Nanobody design against an NlpC/P60 domain-containing protein

This site posed a problem of mixed chemistry. Hydrophobic side chains, which favor burial, lay among arginines, glutamines and backbone groups, which need polar partners once water is displaced. The target was an NlpC/P60 domain-containing protein from Verrucomicrobiota, possibly a single domain of it, and the binder was a nanobody. Every structure and outcome here was a prediction, with no affinity measurement behind it.

Target sequence: MNAPVSVQRAIWAANQLRTKPYRFGGGHKTFHDNAYDCSGTVSYALAGAGLVSVPLSSKEFRAFGSRGPGKWITVYARNGHTFAIIAGLRLDTTSPHNPSRRWAPRWQPTERTPRGFEARHPFGL

Starting nanobody: QVQLQESGGGLVQPGGSLRLSCAASGSTSSILMTGWYRQPPGKQREWVATILSTGYTFYADSVKGRFAISRDNAKNTVYLQMNDLKPEDTAVYYCNAITSEEDSWGQGTQVTVSS

This is the structural model for those sequences.
């Protein structure tokens, strides 16, 4: 099954961040930064897909796009944290398995409960 | 840790076919996506195709319709079926596996398309 090109581009953008450390406020002055926080990470991936033009905060992601889960991309946001599900894989900045890199942008299984998060998706995705 | 070994490269005439294999060992259940990349002579490495653990596949525009990526979970192997090969497909092909903690790369296999 072929996903839309925008989904492919979001995955490619996210893959560029897997070498970057976590920093509160990272990725918010411009998309290109040396470190990223939770919403900066999601903003970067969506920017690669052409789905946002400026970085969004976790609070701003609560109003992003359309309500509810998307077919291909869902952004889960609450005040203080944001993560995304892209093509069934989770893009998040928490790591249960690497204590020296506990907080960093990475792909993870979808095993994070969305309880307490607003679900949002880009139009058509 | 995940270790990858490519195989299936070789010399083939234009219009021919090859199937590359990327055999994974180690913590293979932790793989979230596997991709194929290639490095043509004198050029930068470029992305070719990706398969996600969810089964979705993605292709570079230059190979769409000619290449197909697939996975055999019983053998922990990802394949790249390359059809209608062209001289510009000549490259060293690498597979890459991404987990939540790290990337793994194979050593590469040479594909040469020449008459």
């Amino acid at each position: 099954m072929n996903a839309p090109v925008s989904v492919q581009r979001a995955i490619w953008a996210a893959n560029q961040l897997r070498t970057k450390p976590y920093r509160f406020g990272g990725g918010h002055k411009t998309f290109h930064d040396n470190a990223y926080d939770c919403s900066g990470t999601v903003s970067y991936a969506l920017a690669g897909a052409g789905l946002v033009s400026v970085p969004l905060s976790s609070k701003e992601f609560r109003a992003f796009g359309s309500r509810g889960p998307g077919k291909w991309i869902t952004v889960y946001a609450r005040n203080g944290h944001t993560f995304a599900i892209i093509a069934g894989l989770r893009l998040d900045t928490t790591s249960p398995h690497n204590p020296s890199r506990r907080w960093a942008p990475r792909w993870q299984p979808t095993e994070r409960t969305p309880r307490g998060f607003e679900a949002r998706h880009p139009f058509g995705l | 840790q995940v270790q990858l070994q490519e195989s299936g490269g070789g010399l083939v005439q234009p219009g021919g076919s090859l199937r590359l294999s990327c055999a994974a060992s180690g913590s293979t259940s932790s793989i979230l996506m596997t991709g194929w990349y290639r490095q043509p002579p004198g050029k930068q490495r470029e992305w070719v195709a990706t398969i996600l653990s969810t089964g979705y596949t993605f292709y570079a525009d230059s190979v769409k319709g000619r290449f197909a990526i697939s996975r055999d979970n019983a053998k922990n192997t990802v394949y790249l079926q390359m059809n209608d090969l062209k001289p510009e497909d000549t490259a060293v092909y690498y597979c890459n596996a991404i987990t939540s903690e790290e990337d793994s790369w194979g050593q590469g296999t040479q594909v040469t398309v020449s008459s």

Residues were numbered sequentially along each chain, not by an antibody scheme. Each variant was made from, and compared with, the best design so far, called the parent sequence. All mutations were in the nanobody.

1. We began with p.Met33Leu + p.Glu101Thr. Met33, in CDR1, lay against target Ile11 and Trp107, while Glu101, in CDR3, grazed target Ser95, His97 and Arg106. The variant was expected to be a much weaker binder. It could not be placed reliably on the target. Branched leucine may have fitted less well than flexible methionine, but the mutations were not separated.

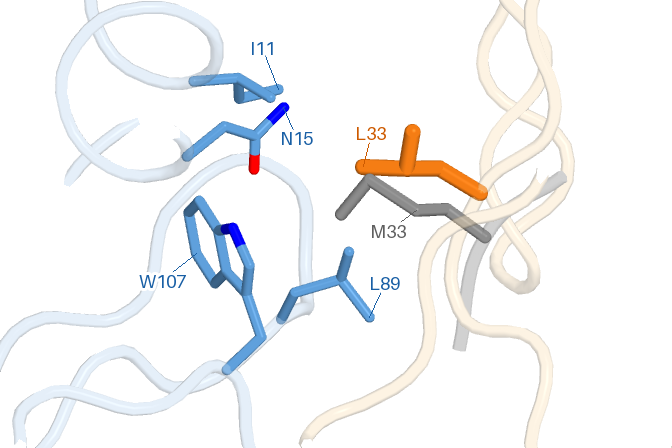
The p.Met33Leu site with target Ile11, Asn15, Leu89 and Trp107, showing the old side chain in gray, the new in orange and target residues in blue. Dashes in these pictures mark polar contacts in a single prediction; the discussion ignores those that don't recur across predictions.

2. Next came p.Leu32Val + p.Tyr59Leu. Leu32, in CDR1, covered target Leu89, Trp107, Gln108 and Pro109, and Tyr59, in CDR2, brushed target Gln8. Predicted binding was essentially unchanged, so the parent sequence stayed. Valine kept Leu89 and Trp107, Leu59 made no lasting contact, and nanobody Ser100 reached Pro109, perhaps offsetting the shorter side chain.

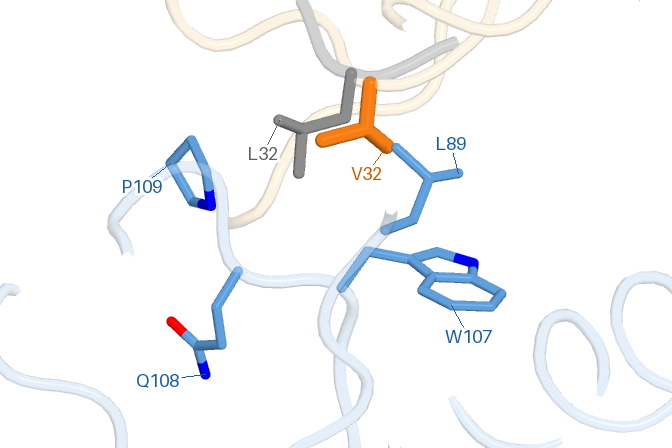
The p.Leu32Val site with target Leu89, Trp107, Gln108 and Pro109.

3. In p.Met33Leu + p.Tyr56Phe + p.Glu101Thr, the first pair returned with a CDR2 mutation at Tyr56, which rested on target Met1, Trp72 and Ala87. A far weaker binder was expected. No dependable complex emerged, and since the pair had done the same by itself, this said little about Phe56.

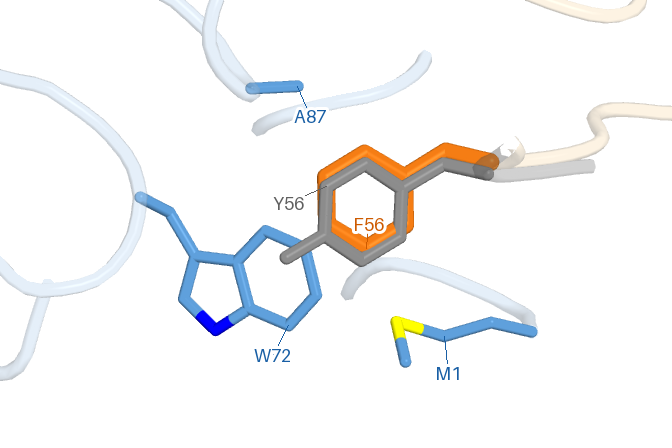
The p.Tyr56Phe site with target Met1, Trp72 and Ala87.

4. The mutations p.Leu52Phe + p.Asp103Lys replaced a CDR2 contact with target Leu89 and a CDR3 salt bridge to target Arg18. This variant was expected to bind much more weakly. Its position on the target was uncertain. Lysine may have been repelled by Arg18, and phenylalanine may have been too bulky beside Leu89.

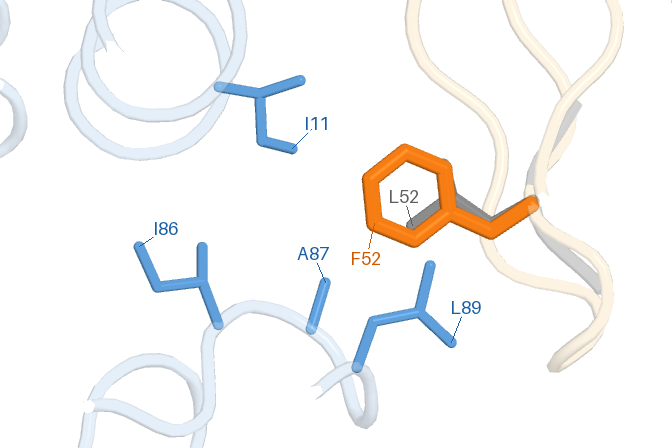
The p.Leu52Phe site with target Ile11, Ile86, Ala87 and Leu89.

5. Both residues in p.Thr54Ser + p.Phe58Ser belonged to CDR2. Thr54 hydrogen-bonded to the target's Ala87 backbone and touched Gly88 and Leu89, while Phe58 met target Ala3, Gln8 and Ile11. The prediction was for a much weaker binder. Ser54 kept just the hydrogen bond and Ser58 just Gln8. Nanobody Leu52 gained Ile11 and Ala87, apparently too little to replace the lost nonpolar surface.

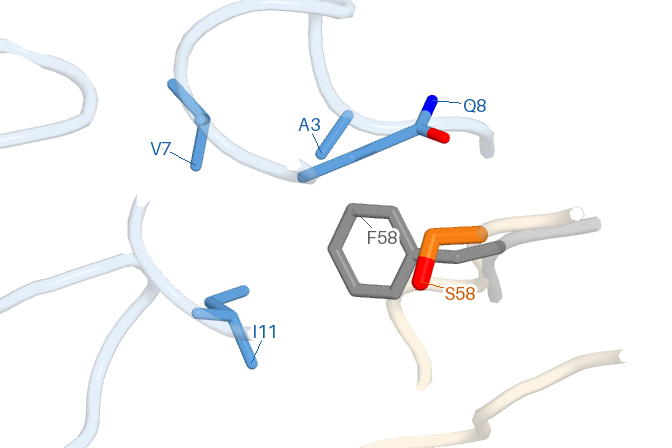
The p.Phe58Ser site with target Ala3, Val7, Gln8 and Ile11.

6. Then came p.Leu32Phe + p.Ser53Gly + p.Ser100Thr. Leu32 spanned target Leu89 and Trp107 to Pro109, and Ser53, in CDR2, skimmed Leu89. In CDR3, Ser100 touched target Gln108 and bonded through its backbone to Arg106. Expected binding was comparable, and the parent sequence was retained. Phe32 and Gly53 lost Leu89, and Thr100 made only glancing contacts. Nanobody Leu52 picked up target Ile11, which may have compensated.

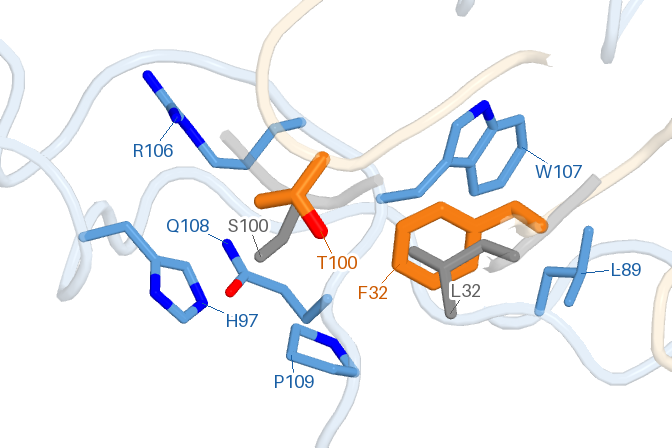
The p.Leu32Phe + p.Ser100Thr sites with target Leu89, His97, Arg106, Trp107, Gln108 and Pro109.

7. With p.Thr57Ile + p.Tyr59Arg we reached the edge of CDR2, where Thr57 lightly touched target Met1 and Asn2, and Tyr59 target Gln8. The variant was expected to be neither stronger nor weaker, and was not adopted. Ile57 formed a backbone-to-backbone hydrogen bond with Met1, Arg59 stayed peripheral, and nanobody Glu101 met target Arg101. Such exposed contacts were probably worth little.

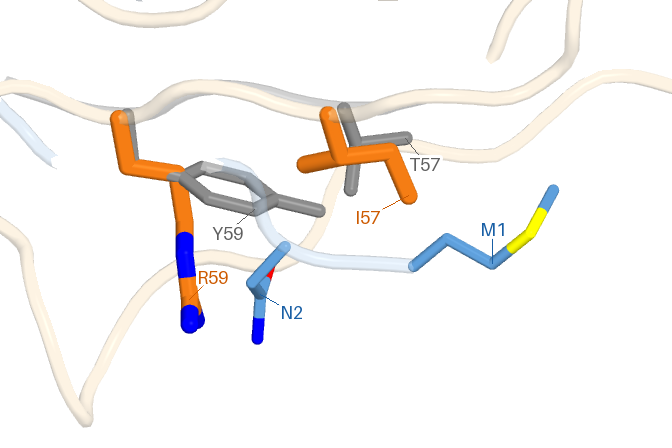
The p.Thr57Ile + p.Tyr59Arg sites with target Met1 and Asn2.

8. In p.Phe58Glu + p.Ser100Tyr, the residues replaced had faced target Ala3, Gln8 and Ile11, and target Arg106 and Gln108, respectively. A much weaker binder was expected. The model gave no trustworthy arrangement. Burying a carboxylate beside Ile11 could have been costly, as could fitting a large ring at position 100.

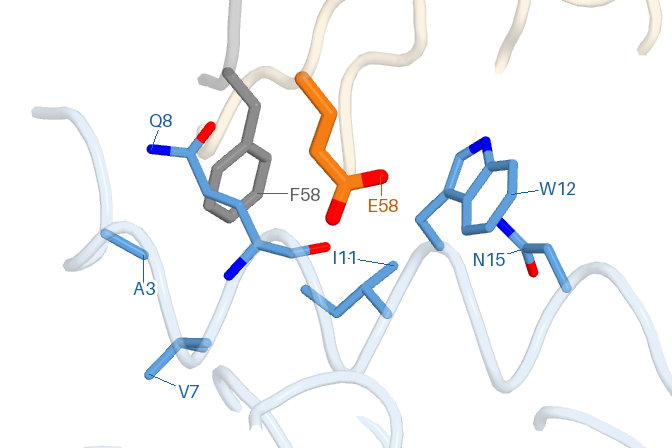
The p.Phe58Glu site with target Ala3, Val7, Gln8, Ile11, Trp12 and Asn15.

9. The pair p.Phe58Tyr + p.Ile98Gly added a hydroxyl to the ring over target Ile11 and removed a CDR3 side chain lying along target Arg18. Predicted binding fell sharply. Tyr58 kept the old contacts and added Ala87, but Gly98 scarcely reached Arg18, and nanobody Leu32 lost target Leu89. The gap at position 98 was a plausible cause, though the hydroxyl could not be excluded.

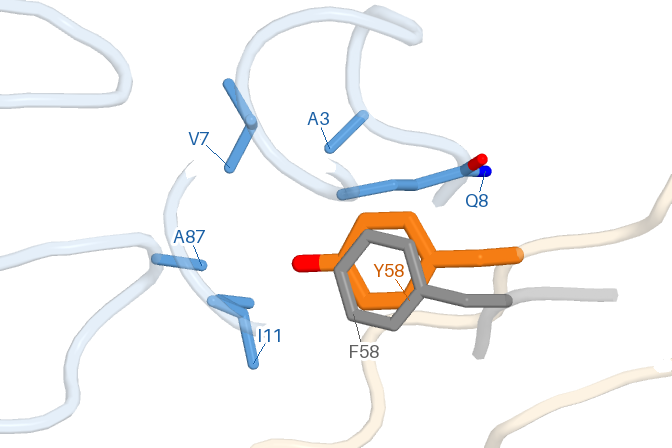
The p.Phe58Tyr site with target Ala3, Val7, Gln8, Ile11 and Ala87.

10. The combination p.Met33Phe + p.Phe58Asn + p.Ile98Asp altered both residues touching target Ile11, along with the isoleucine beside target Arg18. It was expected to be a far weaker binder. No binding mode could be trusted. Polar replacements at 58 and 98 may have sacrificed packing, or Phe33 may have crowded the interface.

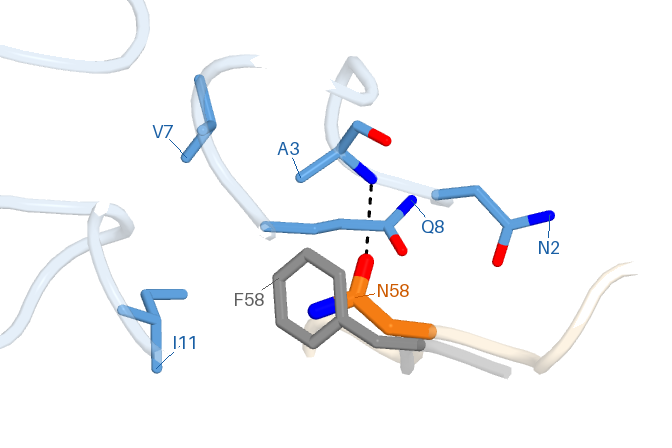
The p.Phe58Asn site with target Asn2, Ala3, Val7, Gln8 and Ile11.

11. In p.Leu52Trp + p.Ile98Glu, the original side chains leaned on target Leu89 and Arg18, respectively. The expectation was a much weaker binder. The complex was too uncertain to read. As with phenylalanine, position 52 may have lacked room for a ring, and an acid near Arg18 again brought no rescue.

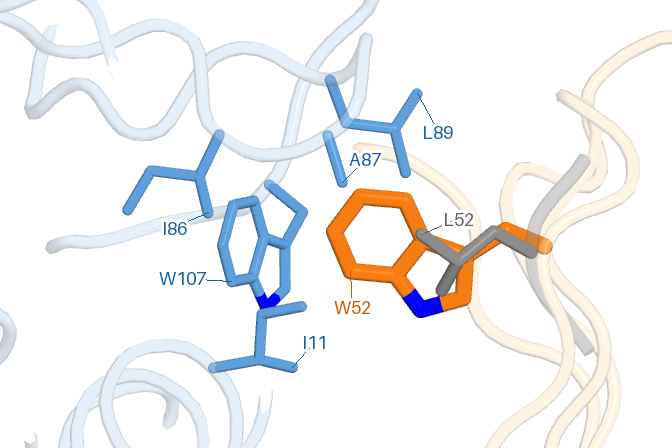
The p.Leu52Trp site with target Ile11, Ile86, Ala87, Leu89 and Trp107.

12. The neighboring mutations p.Tyr56Phe + p.Thr57Tyr involved the ring against target Met1, Trp72 and Ala87, and the threonine grazing Met1 and Asn2. This variant was expected to be a stronger binder and became the parent sequence. Phe56 kept its partners. Tyr57 lay against Met1 and Asn2, with backbone-to-backbone hydrogen bonds to Met1 and Ala3, and nanobody Gly55 also bonded to the Met1 backbone. Securing the target's N-terminus probably helped, although neither mutation was tested alone.

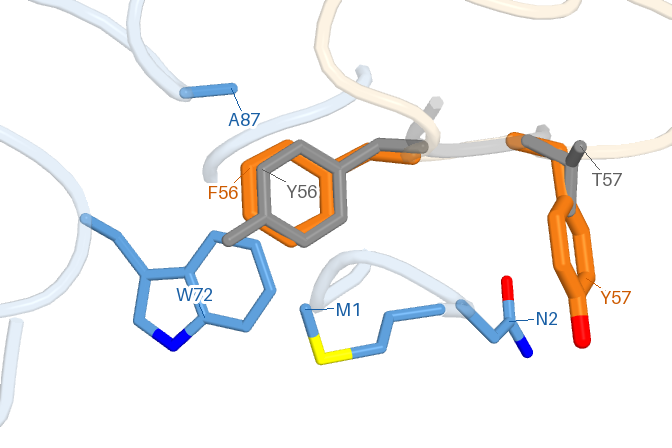
The p.Tyr56Phe + p.Thr57Tyr sites with target Met1, Asn2, Trp72 and Ala87.

13. From there, p.Tyr57Arg + p.Ser100Glu replaced the tyrosine at the target's N-terminus and the serine touching target Gln108. A far weaker binder was expected. Arg57 held no stable contact, nanobody Gly55 lost its bond to Met1, and Leu32 lost target Leu89. Glu100 gained target Pro109 and a salt bridge to target Arg101, and Phe58 reached target Val7, but these apparently could not cover the losses.

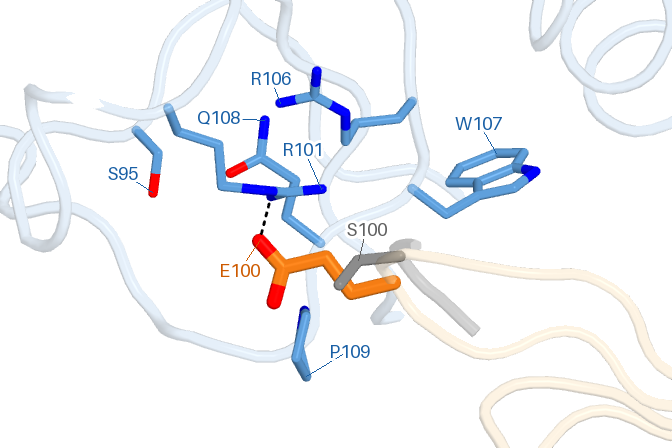
The p.Ser100Glu site with target Ser95, Arg101, Arg106, Trp107, Gln108 and Pro109.

14. In p.Met33Lys + p.Phe56Val + p.Tyr59Asn, Met33 had contacted target Ile11 and Trp107, Phe56 target Met1, Trp72 and Ala87, and Tyr59 only the fringe of target Gln8. The variant was expected to be a much weaker binder. Its placement was unresolved. A charge among hydrophobic residues and the missing ring beside Trp72 were both possible causes.

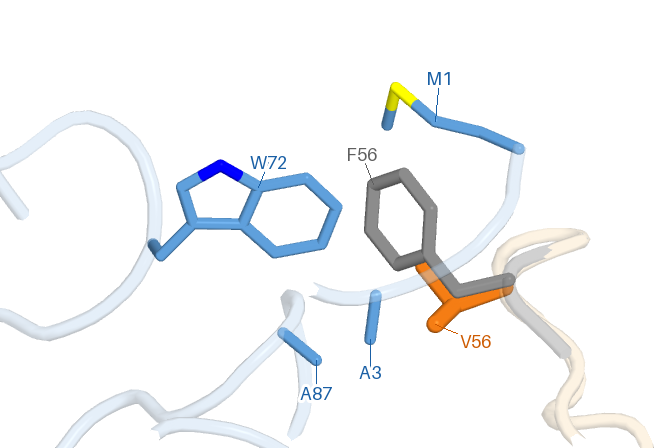
The p.Phe56Val site with target Met1, Ala3, Trp72 and Ala87.

15. The mutations p.Ile98Tyr + p.Ser100Pro + p.Glu102Arg all fell in CDR3. Ile98 touched target Arg18, Ser100 touched target Gln108, and Glu102 had no regular partner. A much stronger binder was expected, and it became the parent sequence. Tyr98 lay against target Arg18, Arg106 and Trp107, hydrogen-bonding to Arg106 and the Trp107 backbone. Pro100 met target Pro96 and Gln108. The backbones of nanobody Thr99, Pro100 and Arg102 bonded to Arg106, and nanobody Asn96 bonded to Arg18. This network, perhaps stiffened by proline, seemed to outweigh losing the backbone bonds to Met1 and the contact of Met33 with Ile11. Credit belonged to the whole set.

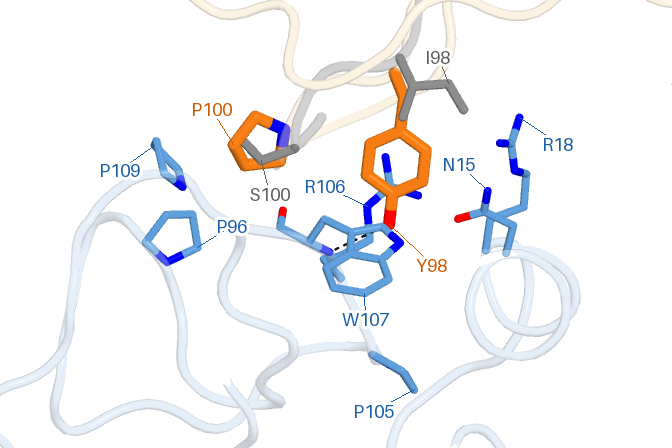
The p.Ile98Tyr + p.Ser100Pro sites with target Asn15, Arg18, Pro96, Pro105, Arg106, Trp107 and Pro109.

16. Next, p.Phe58Ile + p.Arg102Tyr exchanged the ring on target Gln8 and Ile11 and the arginine whose backbone bonded to target Arg106. Expected to be a stronger binder, this variant became the parent sequence. Ile58 kept both contacts and added target Trp12, while Tyr102 preserved the backbone bond. Isoleucine may have fitted the helix better, or removing a positive charge near Arg106 may have helped.

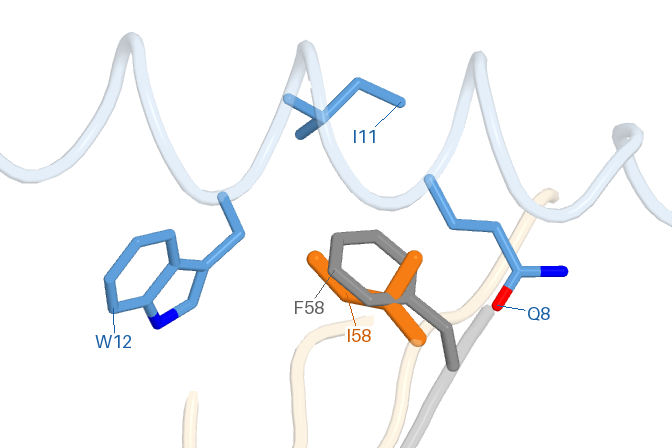
The p.Phe58Ile site with target Gln8, Ile11 and Trp12.

17. In p.Tyr98Val + p.Asp103Gln, the tyrosine had spanned target Arg18, Arg106 and Trp107, and the aspartate had formed salt bridges with both arginines. The variant was expected to be a far weaker binder. The nanobody shifted, leaving both new residues only faint contacts around target Asn15. Leu32 lost target Gln108 and Pro109, and framework Tyr37 lost its bond to Arg18. Fresh contacts with target Gln8, Ile11 and Trp12 apparently could not replace the hold on the arginines.

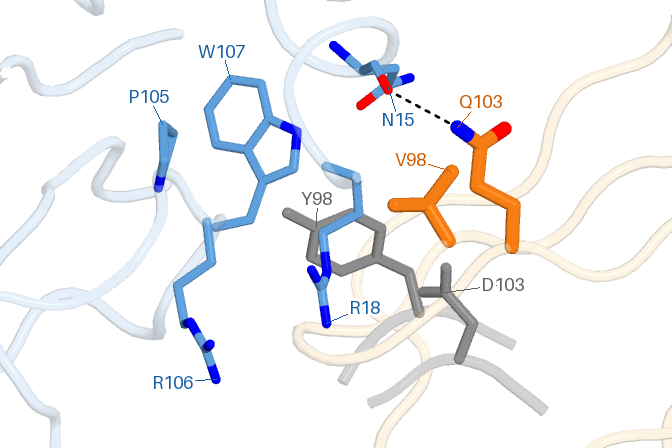
The p.Tyr98Val + p.Asp103Gln sites with target Asn15, Arg18, Pro105, Arg106 and Trp107.

The best design was variant 16, carrying p.Tyr56Phe + p.Thr57Tyr + p.Phe58Ile + p.Ile98Tyr + p.Ser100Pro + p.Glu102Tyr relative to the start. It was expected to be a much stronger binder than the starting nanobody, and its interface was modelled with confidence.

Final nanobody: QVQLQESGGGLVQPGGSLRLSCAASGSTSSILMTGWYRQPPGKQREWVATILSTGFYIYADSVKGRFAISRDNAKNTVYLQMNDLKPEDTAVYYCNAYTPEYDSWGQGTQVTVSS

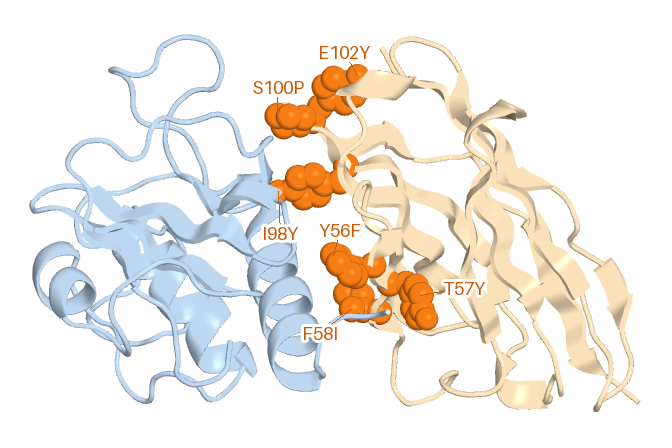
The final complex, with the target in pale blue, the nanobody in pale orange and side chains that differ from the start as orange spheres.

The predictions favored a nanobody that combined hydrophobic packing with a polar network around target Arg18 and Arg106. That network used Tyr98 against both arginines and Trp107, an acid at 103, hydrogen bonds from Tyr37 and Asn96, and the CDR3 backbone around Pro100. Across target Ile11, Trp12, Leu89 and Trp107, the favored side chains were nonpolar: Leu32, Met33, Trp47, Leu52 and Ile58. Thr54 bonded to the target's Ala87 backbone, while aromatic rings at 56 and 57 covered target Trp72 and the N-terminus. Position 32 tolerated other hydrophobic residues, and 53 and 59 appeared permissive.

The predictions disfavored variants that replaced Met33, put a ring at 52 or a polar residue at 58, made 98 small or acidic, or removed the acid at 103. Because mutations always came in groups, these preferences remained inferences about individual positions.